# Mutating a minibinder against an M67 family metallopeptidase

The target is an M67 family metallopeptidase from a Pseudomonadota bacterium.

Target sequence: MISINSKQMEAIFNHGKEGYPHEVCGIILGACSGHTKKAVEIRKAGNLNTDRAHDRYEMDPKDLLAAEREAKEMGIEVVGFYHTHPDHPAAPSEFDRQRAWPMYSYLIISVREGEDVSVRSWQLNDETEKFEEEKILGESE

Starting binder sequence: MKLTDEQLEFLSDLRRKHYETGLRRLKKFAEKNGYSDALAERAVRLVARGEKRFPEEVEELVELFFRKIMDDLTSF

Folding the sequences together gives this model.
Amino acid sequence: MISINSKQMEAIFNHGKEGYPHEVCGIILGACSGHTKKAVEIRKAGNLNTDRAHDRYEMDPKDLLAAEREAKEMGIEVVGFYHTHPDHPAAPSEFDRQRAWPMYSYLIISVREGEDVSVRSWQLNDETEKFEEEKILGESE
Amino acid sequence: MKLTDEQLEFLSDLRRKHYETGLRRLKKFAEKNGYSDALAERAVRLVARGEKRFPEEVEELVELFFRKIMDDLTSF
Repeated sequence: MISINSKQMEAIFNHGKEGYPHEVCGIILGACSGHTKKAVEIRKAGNLNTDRAHDRYEMDPKDLLAAEREAKEMGIEVVGFYHTHPDHPAAPSEFDRQRAWPMYSYLIISVREGEDVSVRSWQLNDETEKFEEEKILGESE
Repeated sequence: MKLTDEQLEFLSDLRRKHYETGLRRLKKFAEKNGYSDALAERAVRLVARGEKRFPEEVEELVELFFRKIMDDLTSF
């Protein structure tokens, strides 16, 4: 399960709305204890295609490496990622599944018509090679 | 193309924090890409020890694997 407070969640939702109708993504820094993660910082990531983001969003690998370095300096780690699905459900695609790593939480945000947001979190089971939905804590405090 | 110091540190940290997953994924990647069992086992052992320098043929495998990790984590 992953704990995300309301300020962090609002930042993620706003990022998704601002990017609509294009996909956006970001990096979640936090702490891990067993099966429980706690988000500490959110890092928005840029799309390498600065002209327009019409096919696929590509995070600059330097953003990921910088986030890892920042996490180490803070005594935390990269615990997951988020990306948006404009006008599609908050569920992983086959593309998402094929590229997933089991140690990370994958937040997927549905942004319908630029305003209607919902979020689900997913974690790959490396043995079955299937995503399993992960509980998000934070709306209940 | 040689791995940068930052890329090597990232791989080392991944190995340390997620040892079993990382090694399993490296072995599977090597098999899928036609590397011999012997070369894959050498790569797994060297990465598991935290080696930063590799024989040339092992270095190629490790470099391709790092590129796959980065691509997996940065494409959506």

All structures, and the effects of all mutations, come from computer predictions rather than measurements.

## Mutant 1: F10→Y

Does F10→Y undermine what the starting binder, our first reference, does well against the target?

Prediction: No, it builds on it.

In the binder's first helix, F10 rests against target L65 and E68. Tyrosine keeps the E68 contact, gives up L65 and forms a hydrogen bond with target Y104. That bond, made possible by the added hydroxyl, may explain the gain in this setting. This mutant becomes the reference.

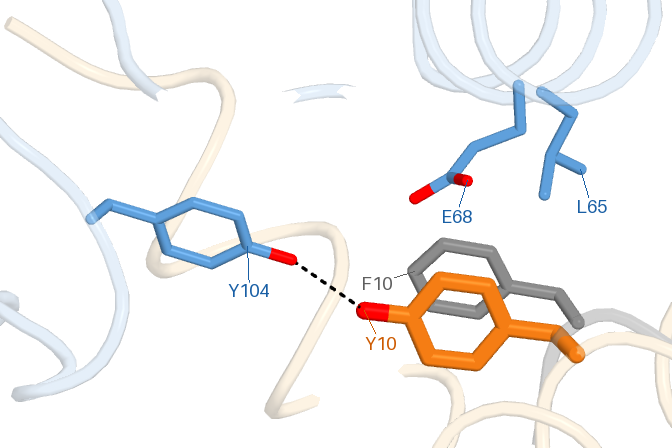
F10→Y with target L65, E68 and Y104, showing the old side chain in gray, the new one in orange and target residues in blue. In every panel, a dashed line is a polar contact in that particular model; the description keeps to bonds found in a majority of the models.

## Mutant 2: D13→Y, T21→V, D71→Q and T74→F

Is binding increased, decreased or unchanged by D13→Y, T21→V, D71→Q and T74→F?

Prediction: Greatly decreased.

In the reference, binder D13 grazes target K72, and T21 lies against target W101 and P102. In helix 4, D71 forms a salt bridge with target R99, while T74 touches target M59 and L64. The mutant cannot be placed reliably, so its contacts are unknown and no single mutation can be blamed. The reference stays.

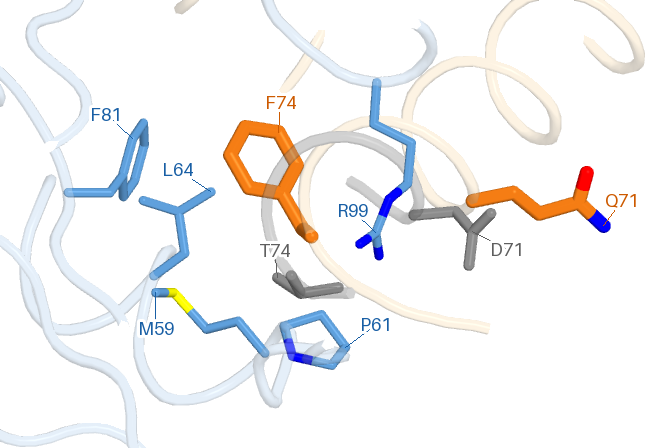
T74→F and D71→Q with target M59, P61, L64, F81 and R99.

## Mutant 3: E9→D and D71→E

What do E9→D and D71→E do to the strength of the complex?

Prediction: They weaken it.

Both keep their charge, yet both lose a salt bridge. The shorter D9 no longer holds target K72, and the longer E71 retains only a backbone hydrogen bond with target R99. Charge pairing apparently depends on side-chain length too, though the two effects cannot be separated. Neither mutation is kept.

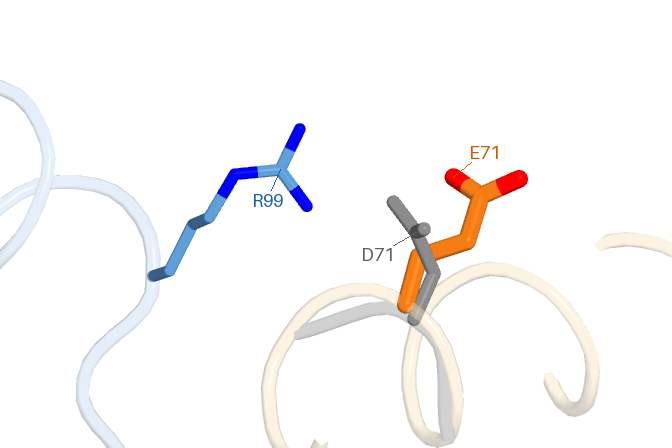
D71→E with target R99.

## Mutant 4: L73→W

Would you say L73→W pushes affinity up or down?

Prediction: Down, by a lot.

Binder L73, in helix 4, sits among target L64, F81, W101 and Y104. Tryptophan loses F81, and the hydrogen bonds from binder Y10 to target Y104 and binder D71 to target R99 also disappear. This hydrophobic pocket probably cannot take a large ring without disturbing its neighbors. Leucine stays.

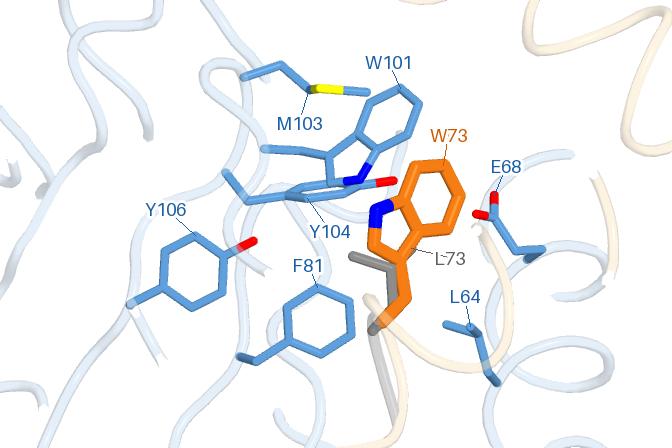
L73→W with target L64, F81, W101, Y104 and nearby residues.

## Mutant 5: R25→Y and F76→L

If the reference acquires R25→Y and F76→L, which way does binding move?

Prediction: Steeply downward, most likely.

Binder R25, in helix 2, touches target W101, hydrogen-bonds to the A100 backbone and pairs with D126. The binder's last residue, F76, nestles against target C25, Y57, F81 and H83. Leucine might fill that aromatic site poorly, but the mutant has no dependable placement and either mutation could be responsible. Both are dropped.

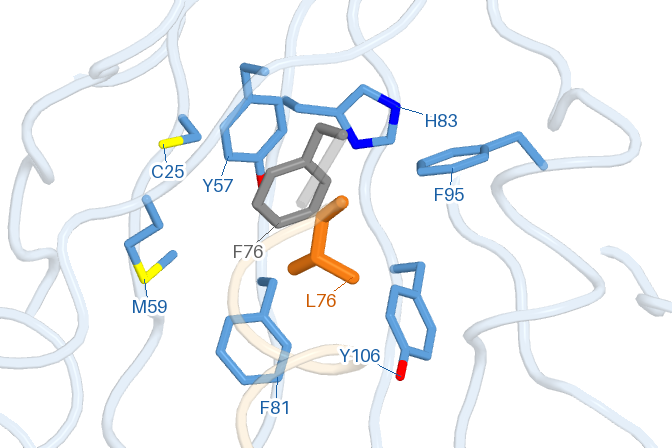
F76→L with target C25, Y57, F81, H83 and nearby residues.

## Mutant 6: R15→A and R25→W

Do R15→A and R25→W undermine the reference's hold on the target?

Prediction: No, they improve it.

Binder position 15 makes no lasting target contact in either form. W25 gives up arginine's salt bridge and its bond to target A100, but spreads over target W101, P102 and L124 and hydrogen-bonds to D126. A broad ring with an NH group plausibly suits this partly nonpolar patch, though it is not tested alone. Binder Y10 meanwhile trades its bond to target Y104 for contact with L65. Both mutations enter the reference.

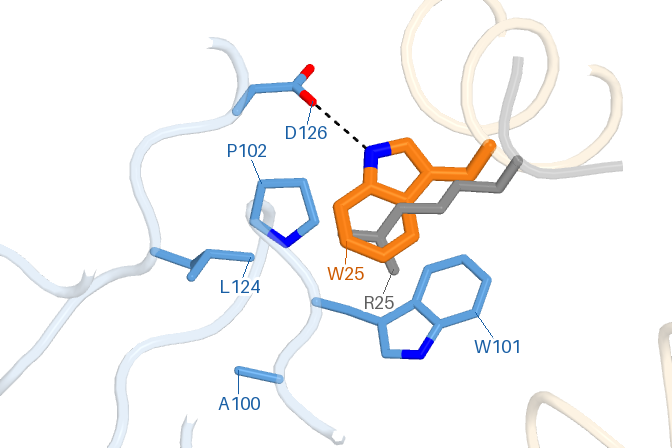
R25→W with target A100, W101, P102, L124 and D126.

## Mutant 7: D13→W

Classify the effect of D13→W on binding as increased, decreased or unchanged.

Prediction: Decreased.

In this reference, binder D13 forms a salt bridge from helix 1 to target K72. Tryptophan leans on target E77 instead. A ring against an acidic side chain seems a poor exchange for a charge pair, and D13 stays.

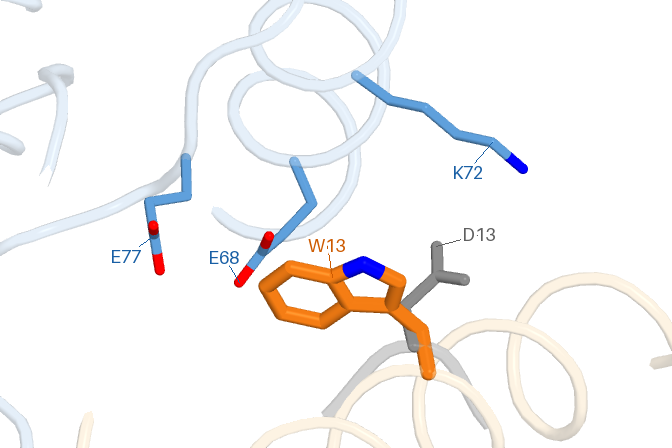
D13→W with target E68, K72 and E77.

## Mutant 8: E6→T and H18→T

How do E6→T and H18→T affect the strength of the complex?

Prediction: They weaken it.

Binder E6 forms a salt bridge with target R69, which the short, neutral threonine only brushes. In the loop after helix 1, binder residue 18 touches target M103 before and after. The lost charge pair is the more visible explanation, but it is not isolated. The reference is unchanged.

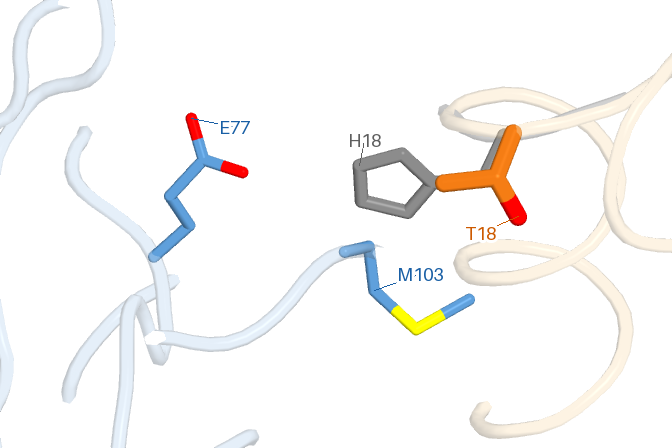
H18→T with target E77 and M103.

## Mutant 9: T21→L and L73→W

In your view, do T21→L and L73→W raise or lower affinity?

Prediction: They lower it sharply.

Binder L21 adds target M103 to threonine's contact with P102. W73 also reaches M103 but again loses target F81, and binder D72 loses its salt bridge with target R99 and its packing against W101. Since L73→W alone fares similarly, it is the likely cause. Neither mutation is kept.

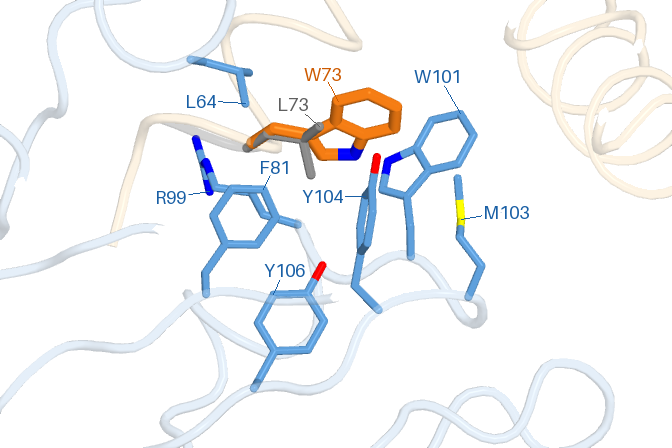
L73→W with target L64, F81, R99, W101, M103 and nearby residues.

## Mutant 10: E9→L and L73→Y

Suppose the reference takes on E9→L and L73→Y: where does binding go?

Prediction: Far downward, most likely.

Binder L9 cannot form glutamate's salt bridge with target K72. Y73 keeps leucine's partners, target L64, F81, W101 and Y104, but neighboring binder D72 stops packing against W101. The contacts hardly explain so large a drop; a ring may again crowd the pocket. The reference stands.

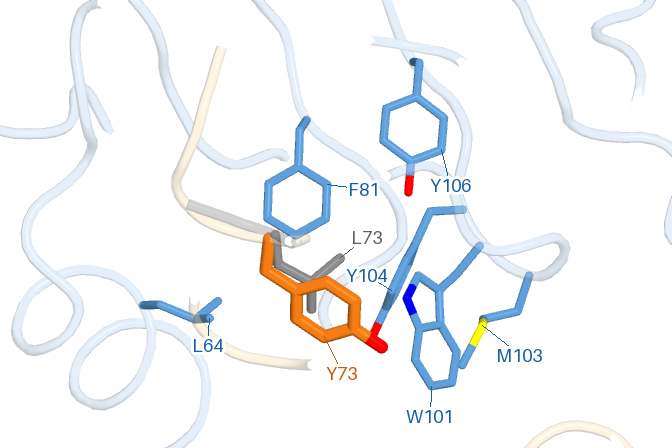
L73→Y with target L64, F81, W101, Y104 and nearby residues.

## Mutant 11: E9→A, Y10→F, K17→E and K28→G

Do E9→A, Y10→F, K17→E and K28→G undermine what the reference does well?

Prediction: No, they build on it.

The restored binder F10 adds target L64 to its contacts with L65 and E68, and binder E6 now touches L65 too. The rest looks unfavorable: A9 and G28 give up salt bridges with target K72 and E129, and E17 puts negative charge near target E68 and E77. Better nonpolar packing may outweigh these costs, but no mutation can take sole credit. All four enter the reference.

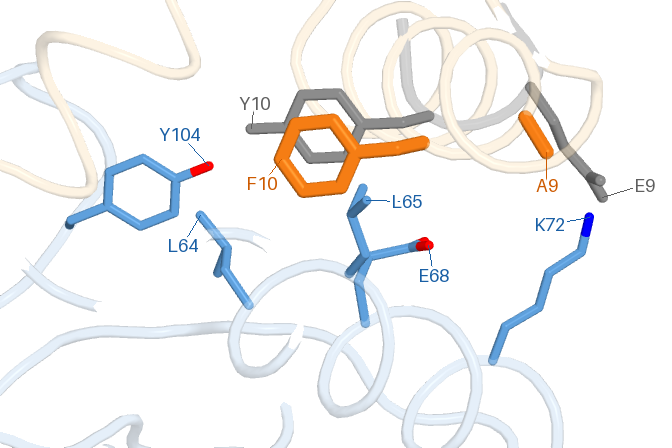
Y10→F and E9→A with target L64, L65, E68, K72 and Y104.

## Mutant 12: Q7→L and L73→Y

Is binding increased, decreased or unchanged with Q7→L and L73→Y?

Prediction: Greatly decreased.

Binder Q7 only skims target L65, whereas L73 fills the pocket lined by target L64, F81, W101 and Y104. No trustworthy arrangement emerges for the mutant. The result fits the earlier aromatic replacements at 73, although Q7→L may contribute. Both are discarded.

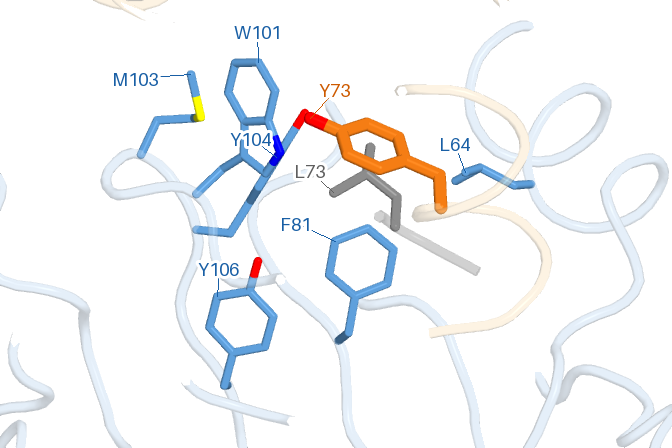
L73→Y, laid onto the reference's pose, with target L64, F81, W101, Y104 and nearby residues.

## Mutant 13: L14→N

What does L14→N do to the strength of the complex?

Prediction: It weakens it greatly.

Binder L14, in helix 1, has only glancing contact with target Y104, and asparagine gains a hydrogen bond there. However, binder D13, T21 and L26 lose their packing against target E68, M103 and W101, respectively. Leucine may help hold helices 1 and 2 in position, a role a small polar residue would fill poorly. L14 stays.

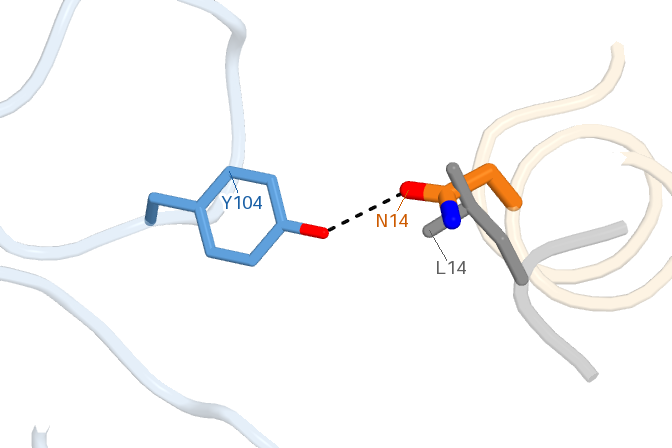
L14→N with target Y104.

## Mutant 14: Q7→M, F10→W, L14→W and M70→L

Do you expect Q7→M, F10→W, L14→W and M70→L to push affinity up or down?

Prediction: A long way down.

Binder M7 reaches target P61, W10 keeps phenylalanine's partners, and W14 touches target W101 and M103 while hydrogen-bonding to Y104. In helix 4, however, M70's packing against target P61, L64 and L65 shrinks to faint contact between L70 and the first two. The added bulk may displace that helix, or leucine may lack the reach. None of the mutations is kept.

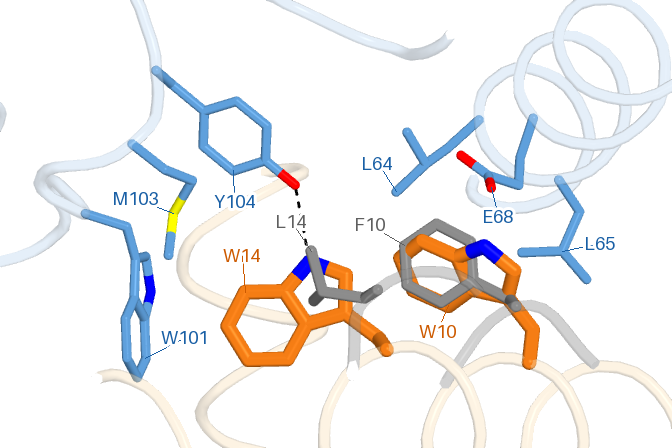
F10→W and L14→W with target L64, L65, E68, W101, M103 and Y104.

## Mutant 15: E17→T and D72→Y

If the reference gains E17→T and D72→Y, which way does binding move?

Prediction: Strongly downward, most likely.

Binder T17 removes a negative charge near target E68 and E77, which would ordinarily help. But binder D72 forms a salt bridge with target R99 and a hydrogen bond with W101, and tyrosine merely rests on R99. Losing both polar links is the likelier cause, though it is not isolated. The reference holds.

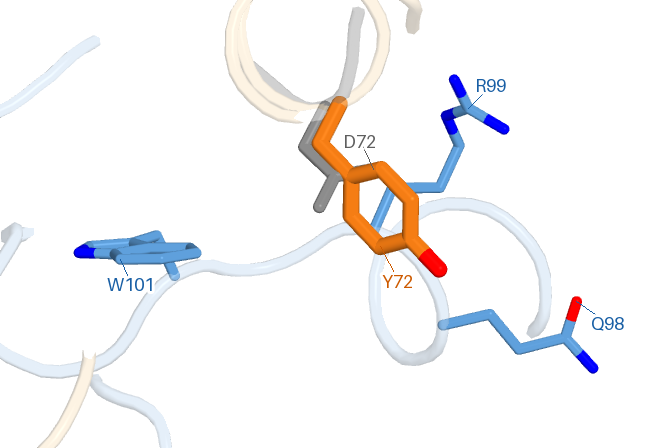
D72→Y with target Q98, R99 and W101.

## Mutant 16: I69→V, T74→V, S75→E and F76→R

Do I69→V, T74→V, S75→E and F76→R undermine the reference's fit to the target?

Prediction: Yes, severely.

Binder I69 touches target W101, T74 touches M59, and S75 touches F95 and R99. Binder F76 lies among target Y57, F81, H83 and Y106, where a charged arginine would probably be unwelcome. The mutant's position is too uncertain to show which mutation matters, and all are dropped.

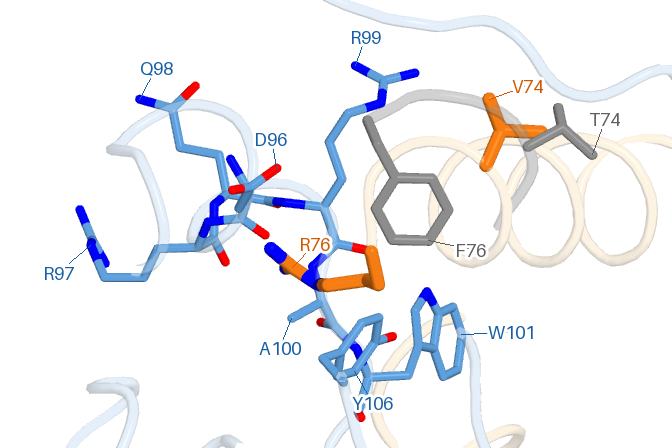
F76→R and T74→V, laid onto the reference's pose, with target D96 through W101 and Y106.

## Mutant 17: H18→Y, W25→H, R49→N and F54→L

Classify binding after H18→Y, W25→H, R49→N and F54→L as increased, decreased or unchanged.

Prediction: Essentially unchanged.

Binder Y18 preserves histidine's hydrogen bond to target E77 and its contact with M103. H25 loses target P102 and L124 but still touches W101 and hydrogen-bonds to D126, so a smaller ring with a donor may suffice. Binder positions 49 and 54 make no lasting target contact either way. The reference is retained.

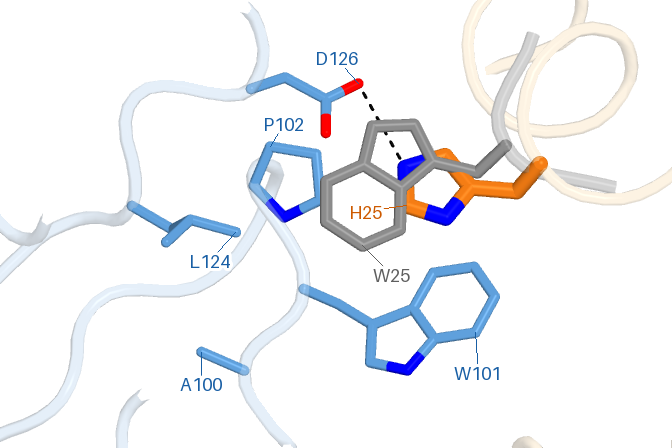
W25→H with target A100, W101, P102, L124 and D126.

## Mutant 18: R16→Y and E17→D

What do R16→Y and E17→D do to the strength of the complex?

Prediction: Nothing notable.

Binder Y16 removes a positive charge near target K72, and D17 sits clear of target E68 while remaining near E77. Easing these like-charge encounters brings no evident benefit, perhaps because solvent already screens them. The reference stays.

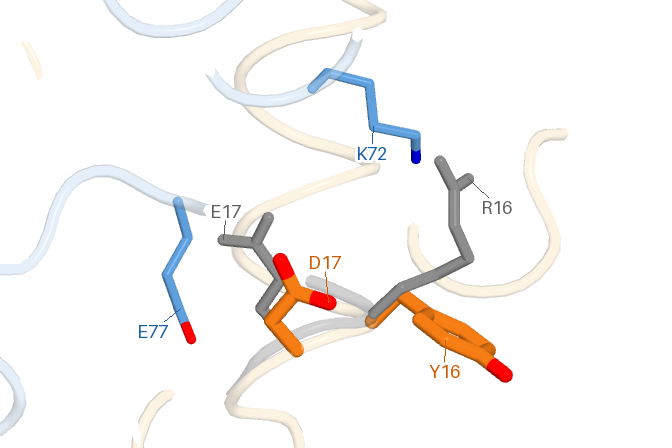
E17→D and R16→Y with target K72 and E77.

## Mutant 19: T74→V

Would you say T74→V pushes affinity up or down?

Prediction: Neither direction, it seems.

At the end of binder helix 4, valine keeps threonine's packing and backbone hydrogen bond with target M59, and adds contact with P61. The two side chains have similar shapes, so the hydroxyl appears dispensable. This also makes T74→V an unlikely sole cause of mutant 16's outcome. T74 is retained.

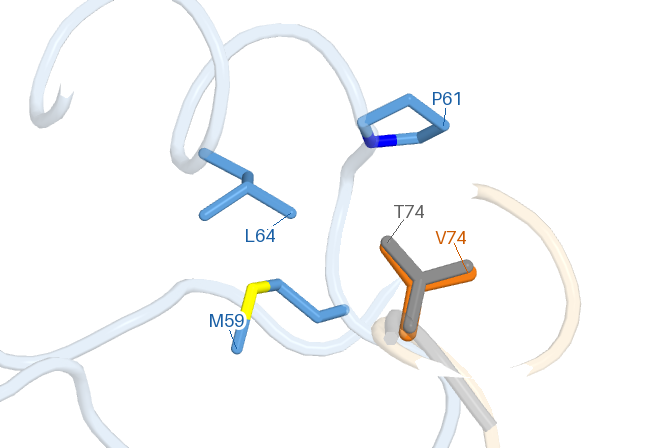
T74→V with target M59, P61 and L64.

## The final design

The best design is mutant 11, predicted with a confident interface and far better binding than the start. It carries E9→A, R15→A, K17→E, R25→W and K28→G, with position 10 back to phenylalanine.

Final binder sequence: MKLTDEQLAFLSDLAREHYETGLRWLKGFAEKNGYSDALAERAVRLVARGEKRFPEEVEELVELFFRKIMDDLTSF

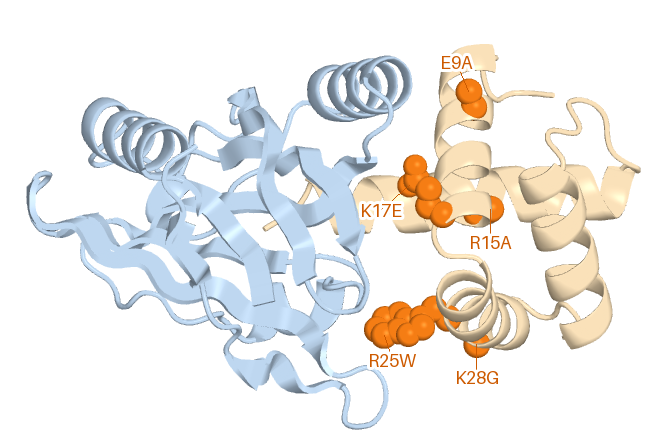
The final complex, with the target pale blue, the binder pale orange and side chains that differ from the start as orange spheres.

## What this target wants from a binder

The predictions favor an interface centered on the binder's last helix and tail. They favor leucine at 73 among target L64, F81, W101 and Y104, and aspartates at 71 and 72 to pair with target R99. Binder M70, against target P61, L64 and L65, and F76, in the aromatic site around target Y57 and F81, also look worth keeping, though these four neighbors of L73 change only alongside other mutations. Position 74 bonds to target M59 through its backbone and accepts threonine or valine.

Elsewhere on the binder, the predictions favor tryptophan or histidine at 25, touching target W101 and donating a hydrogen bond to D126. They also favor phenylalanine or tyrosine at 10, leucine at 14, and acidic residues at 6 and 13 facing target R69 and K72.

They argue against aromatic rings at 73, tryptophan at 13, asparagine at 14, and replacing F76 or the aspartates beside target R99. The salt bridges from binder positions 9 and 28 appear expendable, and an extra hydrogen bond or contact is no assurance of better predicted binding when nearby packing is lost.